Researcher: The target is a hemerythrin HHE cation binding domain-containing protein from Sediminibacterium: MKRHIALQPLSREHHSGLLLAQLLRNDMPNYKGMPADTAGKIVYAKAYFQQTLLSHFEKEERIYEQCSGLTKELDTLLTEILAEHEALKQVFTQLDSVTTREDQLNEIGILLNDHIRKEEKQLFPMLEQYCDEALFEKFRLLL
The starting design is a 70-residue minibinder: QGDDGLDKFRKIFLKAQKETGFSEEDRKALDKFFKKFAKFFEENEDDDDFDDDDFRKRLRKIAEEVASDQ

Co-folded model of the target and the binder:
């Protein structure tokens, strides 16, 4: 299935988020040239959060705001997605290279992965079903 | 039009390298990883249904390939 062209920039940004999510997990092999210890992973996670993820969420929130009220089904899913944005912002903000444990970092990796997959597998198909082309053109301008 | 998100992410890793003392060998491994990772998404860019198990298998394979290319 081909992603609508207005959503493709967000889907491309999801690639790096999915990679970060796997880096934070504790059941993946070490990647040569990448940090393997908790403190090192946190340096990268914090940099990614500040330089990429926050602006990514802001872009999504701008377009999701335009979808409010289209259907009850979409509104329910958007409510879940927006709550996940706030939860992820909170857990990334609380990362600390001294006190954050490996199991906490793994949980954040799972949360980030599952959030991105929910957007790609559930939310974006609903946007493609319920949004008309005029609304997608508005998305393109907001991103 | 390329994968600008991955390139930005790669640059974040390279900047962190100066702060953490990564070797030149580590930097080369990182560049190889991102090249292979970007190629995976080029091959699957129009496929929004790739599942998590396939993604994780591909990442493990990339990690093995990078480690063996020393």
């Amino acid at each position: 299935m081909k992603r609508h062209i207005a959503l493709q920039p967000l889907s491309r940004e999801h690639h790096s988020g999915l990679l970060l999510a796997q880096l934070l997990r504790n059941d993946m092999p070490n990647y040569k040239g990448m940090p393997a210890d908790t403190a090192g992973k946190i340096v990268y996670a914090k940099a990614y959060f500040q330089q990429t993820l926050l602006s990514h969420f802001e872009k999504e929130e701008r377009i999701y705001e335009q979808c409010s009220g289209l259907t009850k089904e979409l509104d329910t899913l958007l409510t879940e997605i927006l709550a996940e944005h706030e939860a992820l912002k909170q857990v990334f903000t609380q990362l600390d290279s001294v006190t954050t444990r490996e199991d906490q970092l793994n949980e954040i990796g799972i949360l980030l992965n599952d959030h991105i997959r929910k957007e790609e597998k559930q939310l974006f198909p609903m946007l493609e079903q319920y949004c008309d082309e005029a609304l997608f053109e508005k998305f393109r301008l907001l991103l | 039009q390329g994968d600008d998100g991955l390139d930005k992410f790669r640059k974040i890793f390279l900047k962190a390298q100066k702060e953490t003392g990564f070797s030149e060998e580590d930097r080369k491994a990182l560049d190889k990883f991102f090249k292979k990772f970007a190629k995976f998404f080029e091959e699957n860019e129009d496929d929004d249904d790739f599942d998590d198990d396939d993604f994780r298998k591909r990442l493990r394979k990339i990690a093995e390939e990078v480690a063996s290319d020393q």
How does it sit?

Modeller: All structures and outcomes here are computed, and none is measured. The binder's first two helices cover target Leu19, Met34 and Tyr44, largely with phenylalanines. Its third helix lies against target Leu18, Gln22 and Met28.

Researcher: What happens when the binder takes p.Phe37Tyr and p.Phe55Lys?

Modeller: Phe37 rests on target Leu19, and Phe55 on target Leu18 and Gln22. Predicted affinity is much lower, and the variant has no reliable placement. A hydroxyl or charge may be costly beside those leucines, but neither mutation can be singled out.

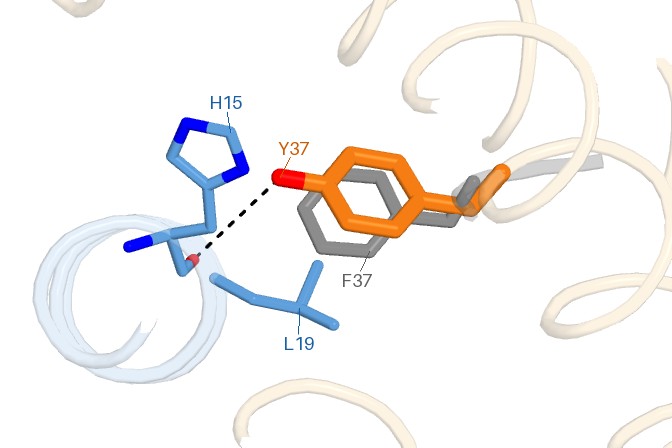
Binder p.Phe37Tyr near target His15 and Leu19, with the old side chain gray, the new one orange and target residues blue. Dashes in these pictures mark polar contacts in a single prediction; the text counts only contacts that most of the models share.

Researcher: And p.Phe41Met?

Modeller: Phe41 leans on target His15. Predicted affinity is about level. Methionine keeps that contact, so a ring seems optional. The starting design remains the parent sequence.

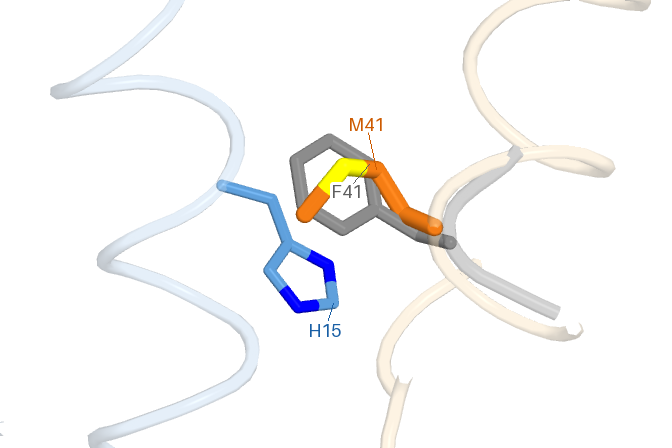
Binder p.Phe41Met beside target His15.

Researcher: What about p.Thr20Leu with p.Asp52Glu?

Modeller: Thr20 has no lasting contact, and Asp52 only grazes target Gln22, Asn113 and Arg117. The pair gives a large predicted gain and becomes the parent sequence. Leu20 reaches target Pro35, Gly40, Val43 and Tyr44, while Glu52 hydrogen-bonds to target Asn113. Covering a nonpolar patch and extending a polar group could both help, though their shares are unknown.

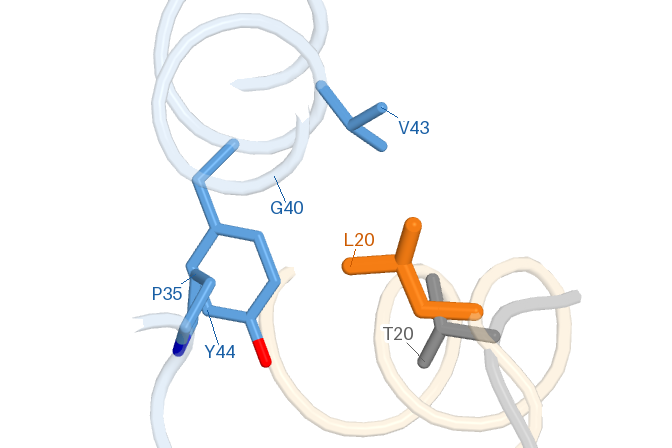
Binder p.Thr20Leu with target Pro35, Gly40, Val43 and Tyr44.

Researcher: How do p.Phe55His and p.Arg56Met fare?

Modeller: Phe55 covers target Leu18 and Gln22. Arg56 hydrogen-bonds to target Gln22, lies against Met28 and forms a salt bridge with Asp27, despite nearby Arg25. The predicted loss is large, and the pose too uncertain to read contacts from. Histidine is more polar than phenylalanine and methionine cannot form a salt bridge, so either could be responsible.

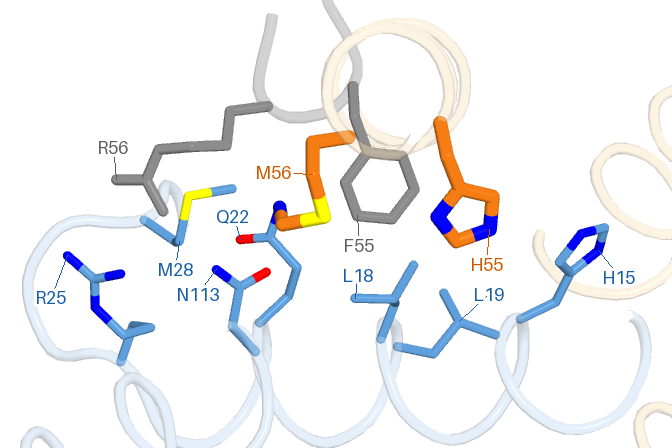
Binder p.Phe55His and p.Arg56Met among target His15, Leu18, Leu19, Gln22, Arg25, Met28 and Asn113.

Researcher: What does p.Phe13Met do in the first helix?

Modeller: Phe13 touches target Leu23, Met34 and Tyr44. The mutation is expected to enhance affinity and joins the parent sequence. Met13 gives up Leu23 but keeps the others, including a backbone hydrogen bond to Tyr44. Elsewhere, binder Asp4 pairs with target Arg12, and binder Glu52 bonds to target Gln22. A flexible side chain may let the binder settle better.

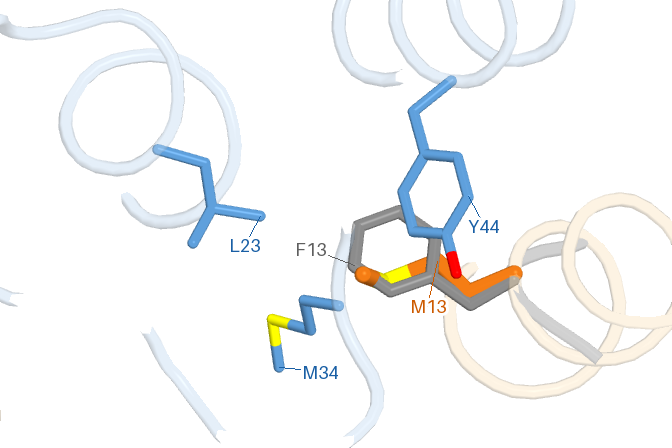
Binder p.Phe13Met with target Leu23, Met34 and Tyr44.

Researcher: And p.Asp51Ser, in the loop before the third helix?

Modeller: Asp51 only brushes target Arg117. Predicted affinity is higher, so the parent sequence takes serine. Ser51 makes just as little contact, which leaves the result unexplained locally. Farther off, binder Phe9 gains target Leu23 and Tyr44, and binder Ile12 gains Tyr44, hinting at an indirect effect.

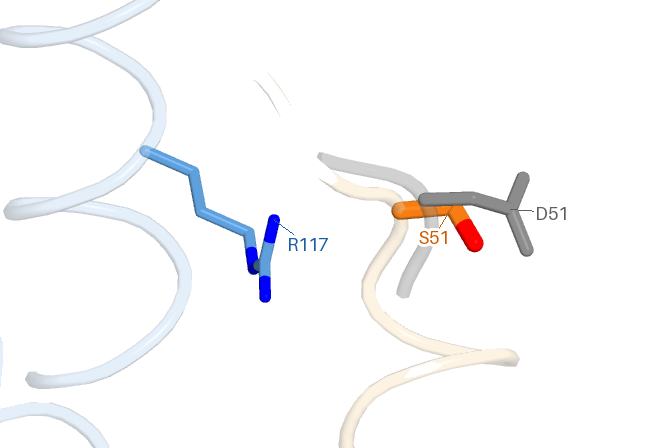
Binder p.Asp51Ser near target Arg117.

Researcher: What comes of p.Ile12Thr?

Modeller: Ile12 nestles among target Tyr44, Ala47, Tyr48 and Gln51. This is a predicted loss. Threonine retains only Ala47 and is probably too small and polar to fill the space beside the tyrosines.

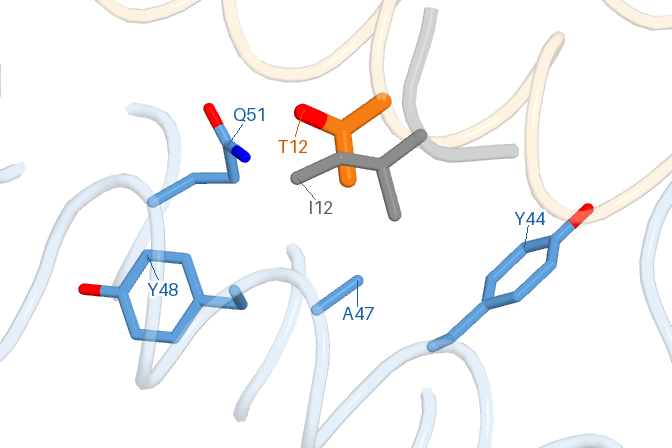
Binder p.Ile12Thr with target Tyr44, Ala47, Tyr48 and Gln51.

Researcher: How about p.Leu30Phe in the second helix?

Modeller: Leu30 sits on target Met34. The mutation is expected to reduce affinity. Phe30 adds target Gly33, but binder Phe9 and Ile12 lose target Tyr44, and Phe9 also loses Leu23. The bulkier ring may nudge the first helix aside.

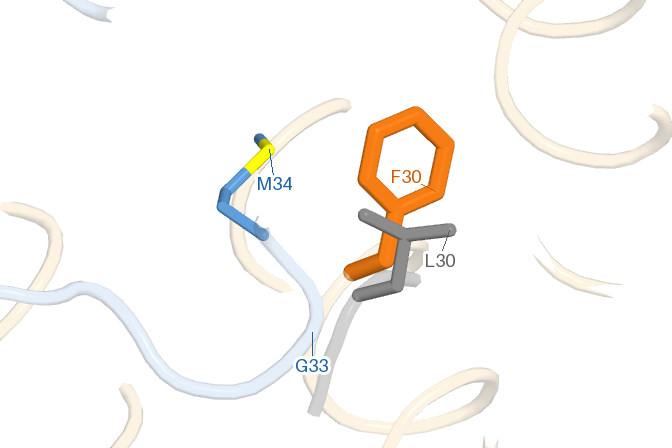
Binder p.Leu30Phe beside target Gly33 and Met34.

Researcher: Suppose p.Leu30Phe comes with p.Ser51Glu?

Modeller: In the parent sequence, Leu30 contacts target Met34 and Ser51 skims target Arg117. Predicted affinity is lower. Glu51 forms a salt bridge with target Lys121, yet the same first-helix contacts disappear, and the charge pair apparently cannot compensate.

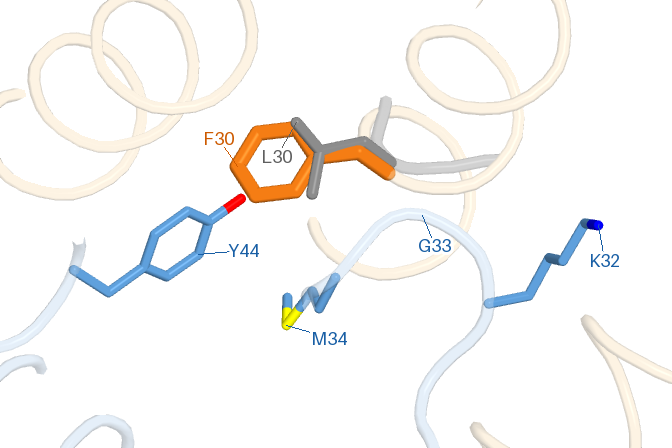
Binder p.Leu30Phe with target Lys32, Gly33, Met34 and Tyr44.

Researcher: And p.Gln17Asn with p.Ser51Glu?

Modeller: Gln17 hydrogen-bonds to the backbone of target Gly33, while Ser51 hardly meets Arg117. Predicted affinity is essentially unchanged, and neither mutation is kept. Asn17 preserves the bond and adds one to target Tyr44, and Glu51 pairs with target Lys121. These may offset the packing that binder Phe9 and Ile12 lose on Tyr44.

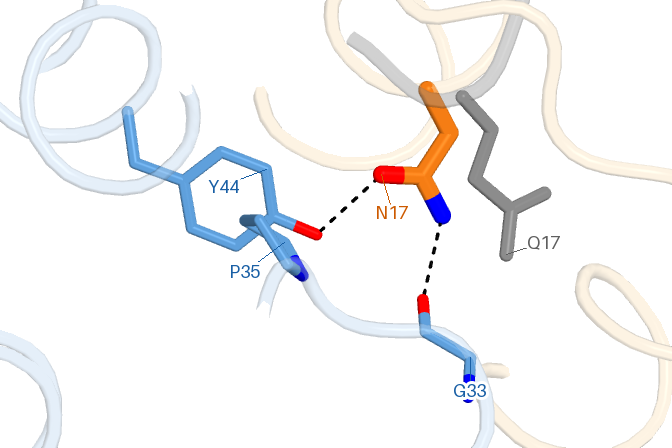
Binder p.Gln17Asn with target Gly33, Pro35 and Tyr44.

Researcher: What is the effect of p.Leu6Gln?

Modeller: Leu6 lies against target His15 and Ser16. The variant shows a predicted loss. Gln6 keeps only His15, and binder Phe9 slips off target Leu23 and Tyr44. A nonpolar residue probably steadies this end of the helix better.

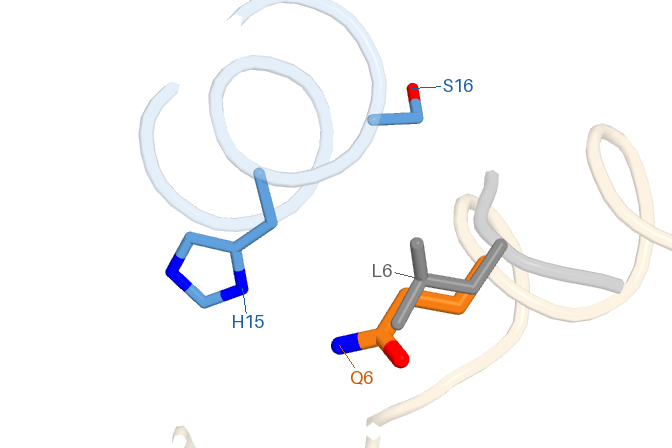
Binder p.Leu6Gln beside target His15 and Ser16.

Researcher: What about p.Asp26Glu together with p.Leu30Phe?

Modeller: Asp26 forms a salt bridge with target Lys32 and touches Gly33, while Leu30 meets Met34. The combination is expected to reduce affinity. Glu26 contacts Lys32 without the salt bridge, and Phe30 again touches Gly33 and Met34. Since Phe30 alone brings a predicted loss, glutamate's part is unclear.

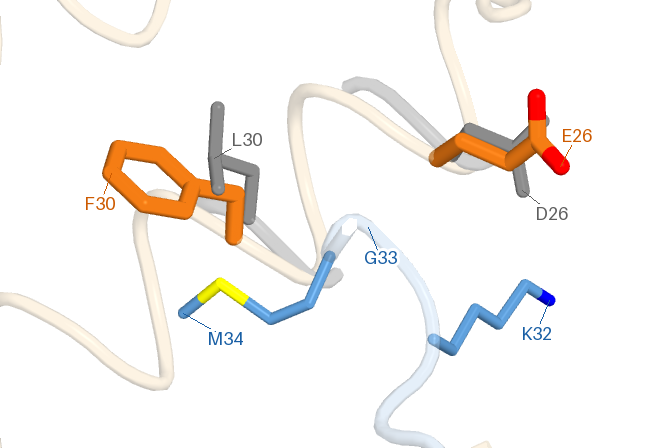
Binder p.Asp26Glu and p.Leu30Phe with target Lys32, Gly33 and Met34.

Researcher: Does p.Asp48Leu matter in the loop?

Modeller: Asp48 has only glancing contact with target Arg3 and Glu120. Predicted affinity holds steady, and the parent sequence stays. Leu48 rests against target Leu18 and Glu120, with a backbone hydrogen bond to Lys121. It is unclear why these added contacts bring no benefit.

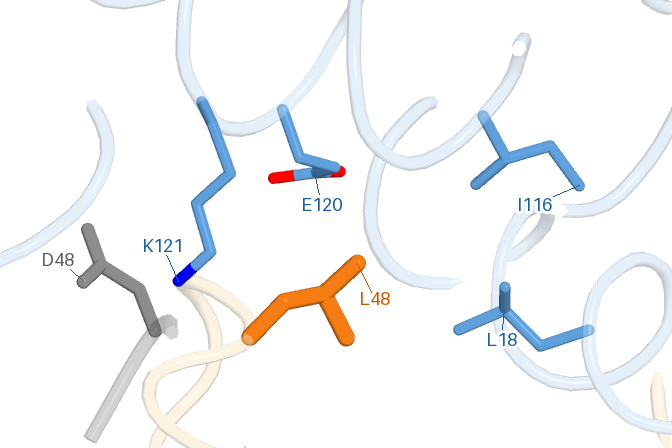
Binder p.Asp48Leu near target Leu18, Ile116, Glu120 and Lys121, with the old binder overlaid on the new pose.

Researcher: And p.Asp3Asn with p.Phe34Met?

Modeller: Asp3 hydrogen-bonds to target His15, and Phe34 touches target Leu19. There is no clear predicted change, so neither is carried forward. Both replacements preserve those contacts, and Asn3 also meets target Arg12. Similar chemistry seems to serve at both positions.

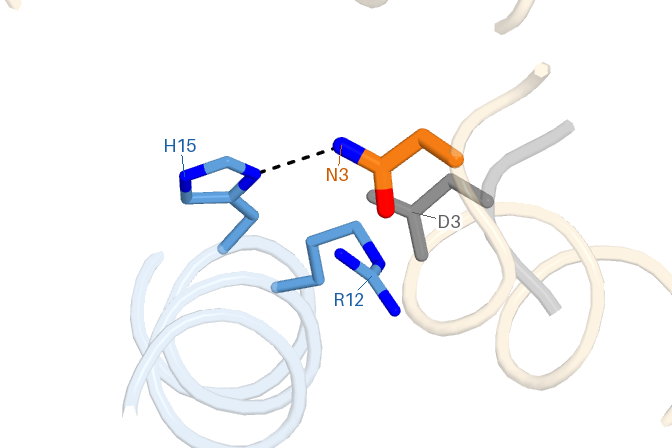
Binder p.Asp3Asn with target Arg12 and His15.

Researcher: What does p.Ser51Glu do alone?

Modeller: Ser51 scarcely reaches target Arg117. Predicted affinity is lower. Glu51 also just grazes it and makes no salt bridge here, while binder Phe9 loses target Tyr44 and binder Ile12 loses Tyr44 and Tyr48. With serine favored over both acidic residues, a small neutral side chain may suit this loop.

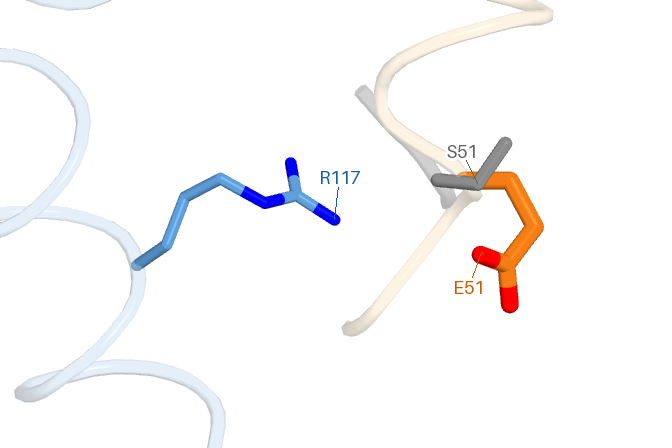
Binder p.Ser51Glu near target Arg117.

Researcher: How do p.Phe37Leu and p.Ala63His fare?

Modeller: Phe37 contacts target Leu19, and Ala63 contacts target Pro29 and Tyr31. The pair yields a predicted gain and enters the parent sequence. Both new residues keep the same partners. Histidine may cover those rings more fully, or leucine may fit Leu19 better, but the contacts settle neither idea.

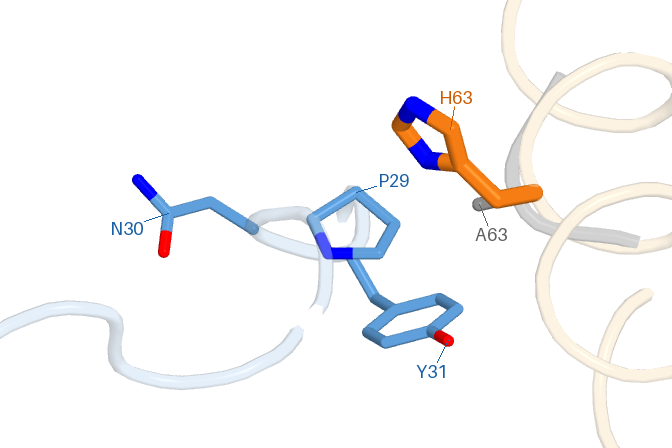
Binder p.Ala63His with target Pro29, Asn30 and Tyr31.

Researcher: Which design is best overall?

Modeller: That variant, which carries p.Phe13Met, p.Thr20Leu, p.Phe37Leu, p.Asp51Ser, p.Asp52Glu and p.Ala63His. Its interface is confidently modelled, and its predicted affinity is far higher than the starting design's.
Its sequence is: QGDDGLDKFRKIMLKAQKELGFSEEDRKALDKFFKKLAKFFEENEDDDDFSEDDFRKRLRKIHEEVASDQ

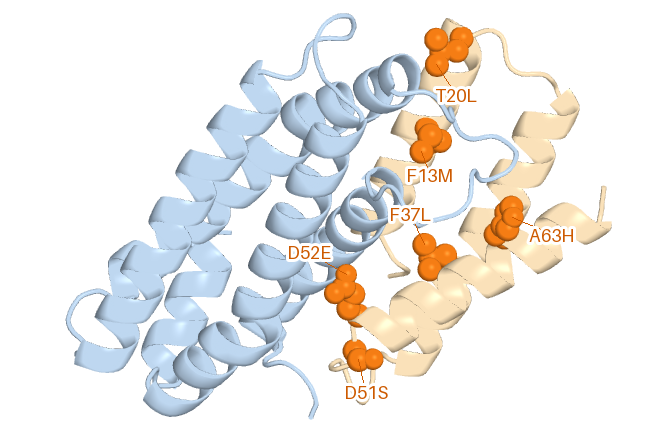
The final complex, with the target pale blue, the binder pale orange and side chains that differ from the start as orange spheres.

Researcher: So what does this target want from a binder?

Modeller: The predictions favor broad nonpolar coverage. Binder Phe9 and Ile12 lie against target Tyr44 and Tyr48, with flexible Met13 and Leu30 on target Met34, and Leu20 reaching target Pro35 and Val43. Binder Phe33, Leu37, Phe55 and Leu59 gather around target Leu19, and binder His63 meets target Pro29 and Tyr31.

Around that core, the favored design has polar partners: binder Asp26 for target Lys32, Glu52 for target Gln22 and Asn113, and Arg56 for target Asp27. Support for positions 20, 37, 52, 55, 56 and 63 comes only from paired mutations.

The predictions disfavor polar replacements at binder positions 6 and 12, a bulky ring at 30 and probably polar residues at 55. At 51 they prefer serine to an acid. Extra contacts at the edge seem to count for little, especially when the first helix loses its packing on target Tyr44.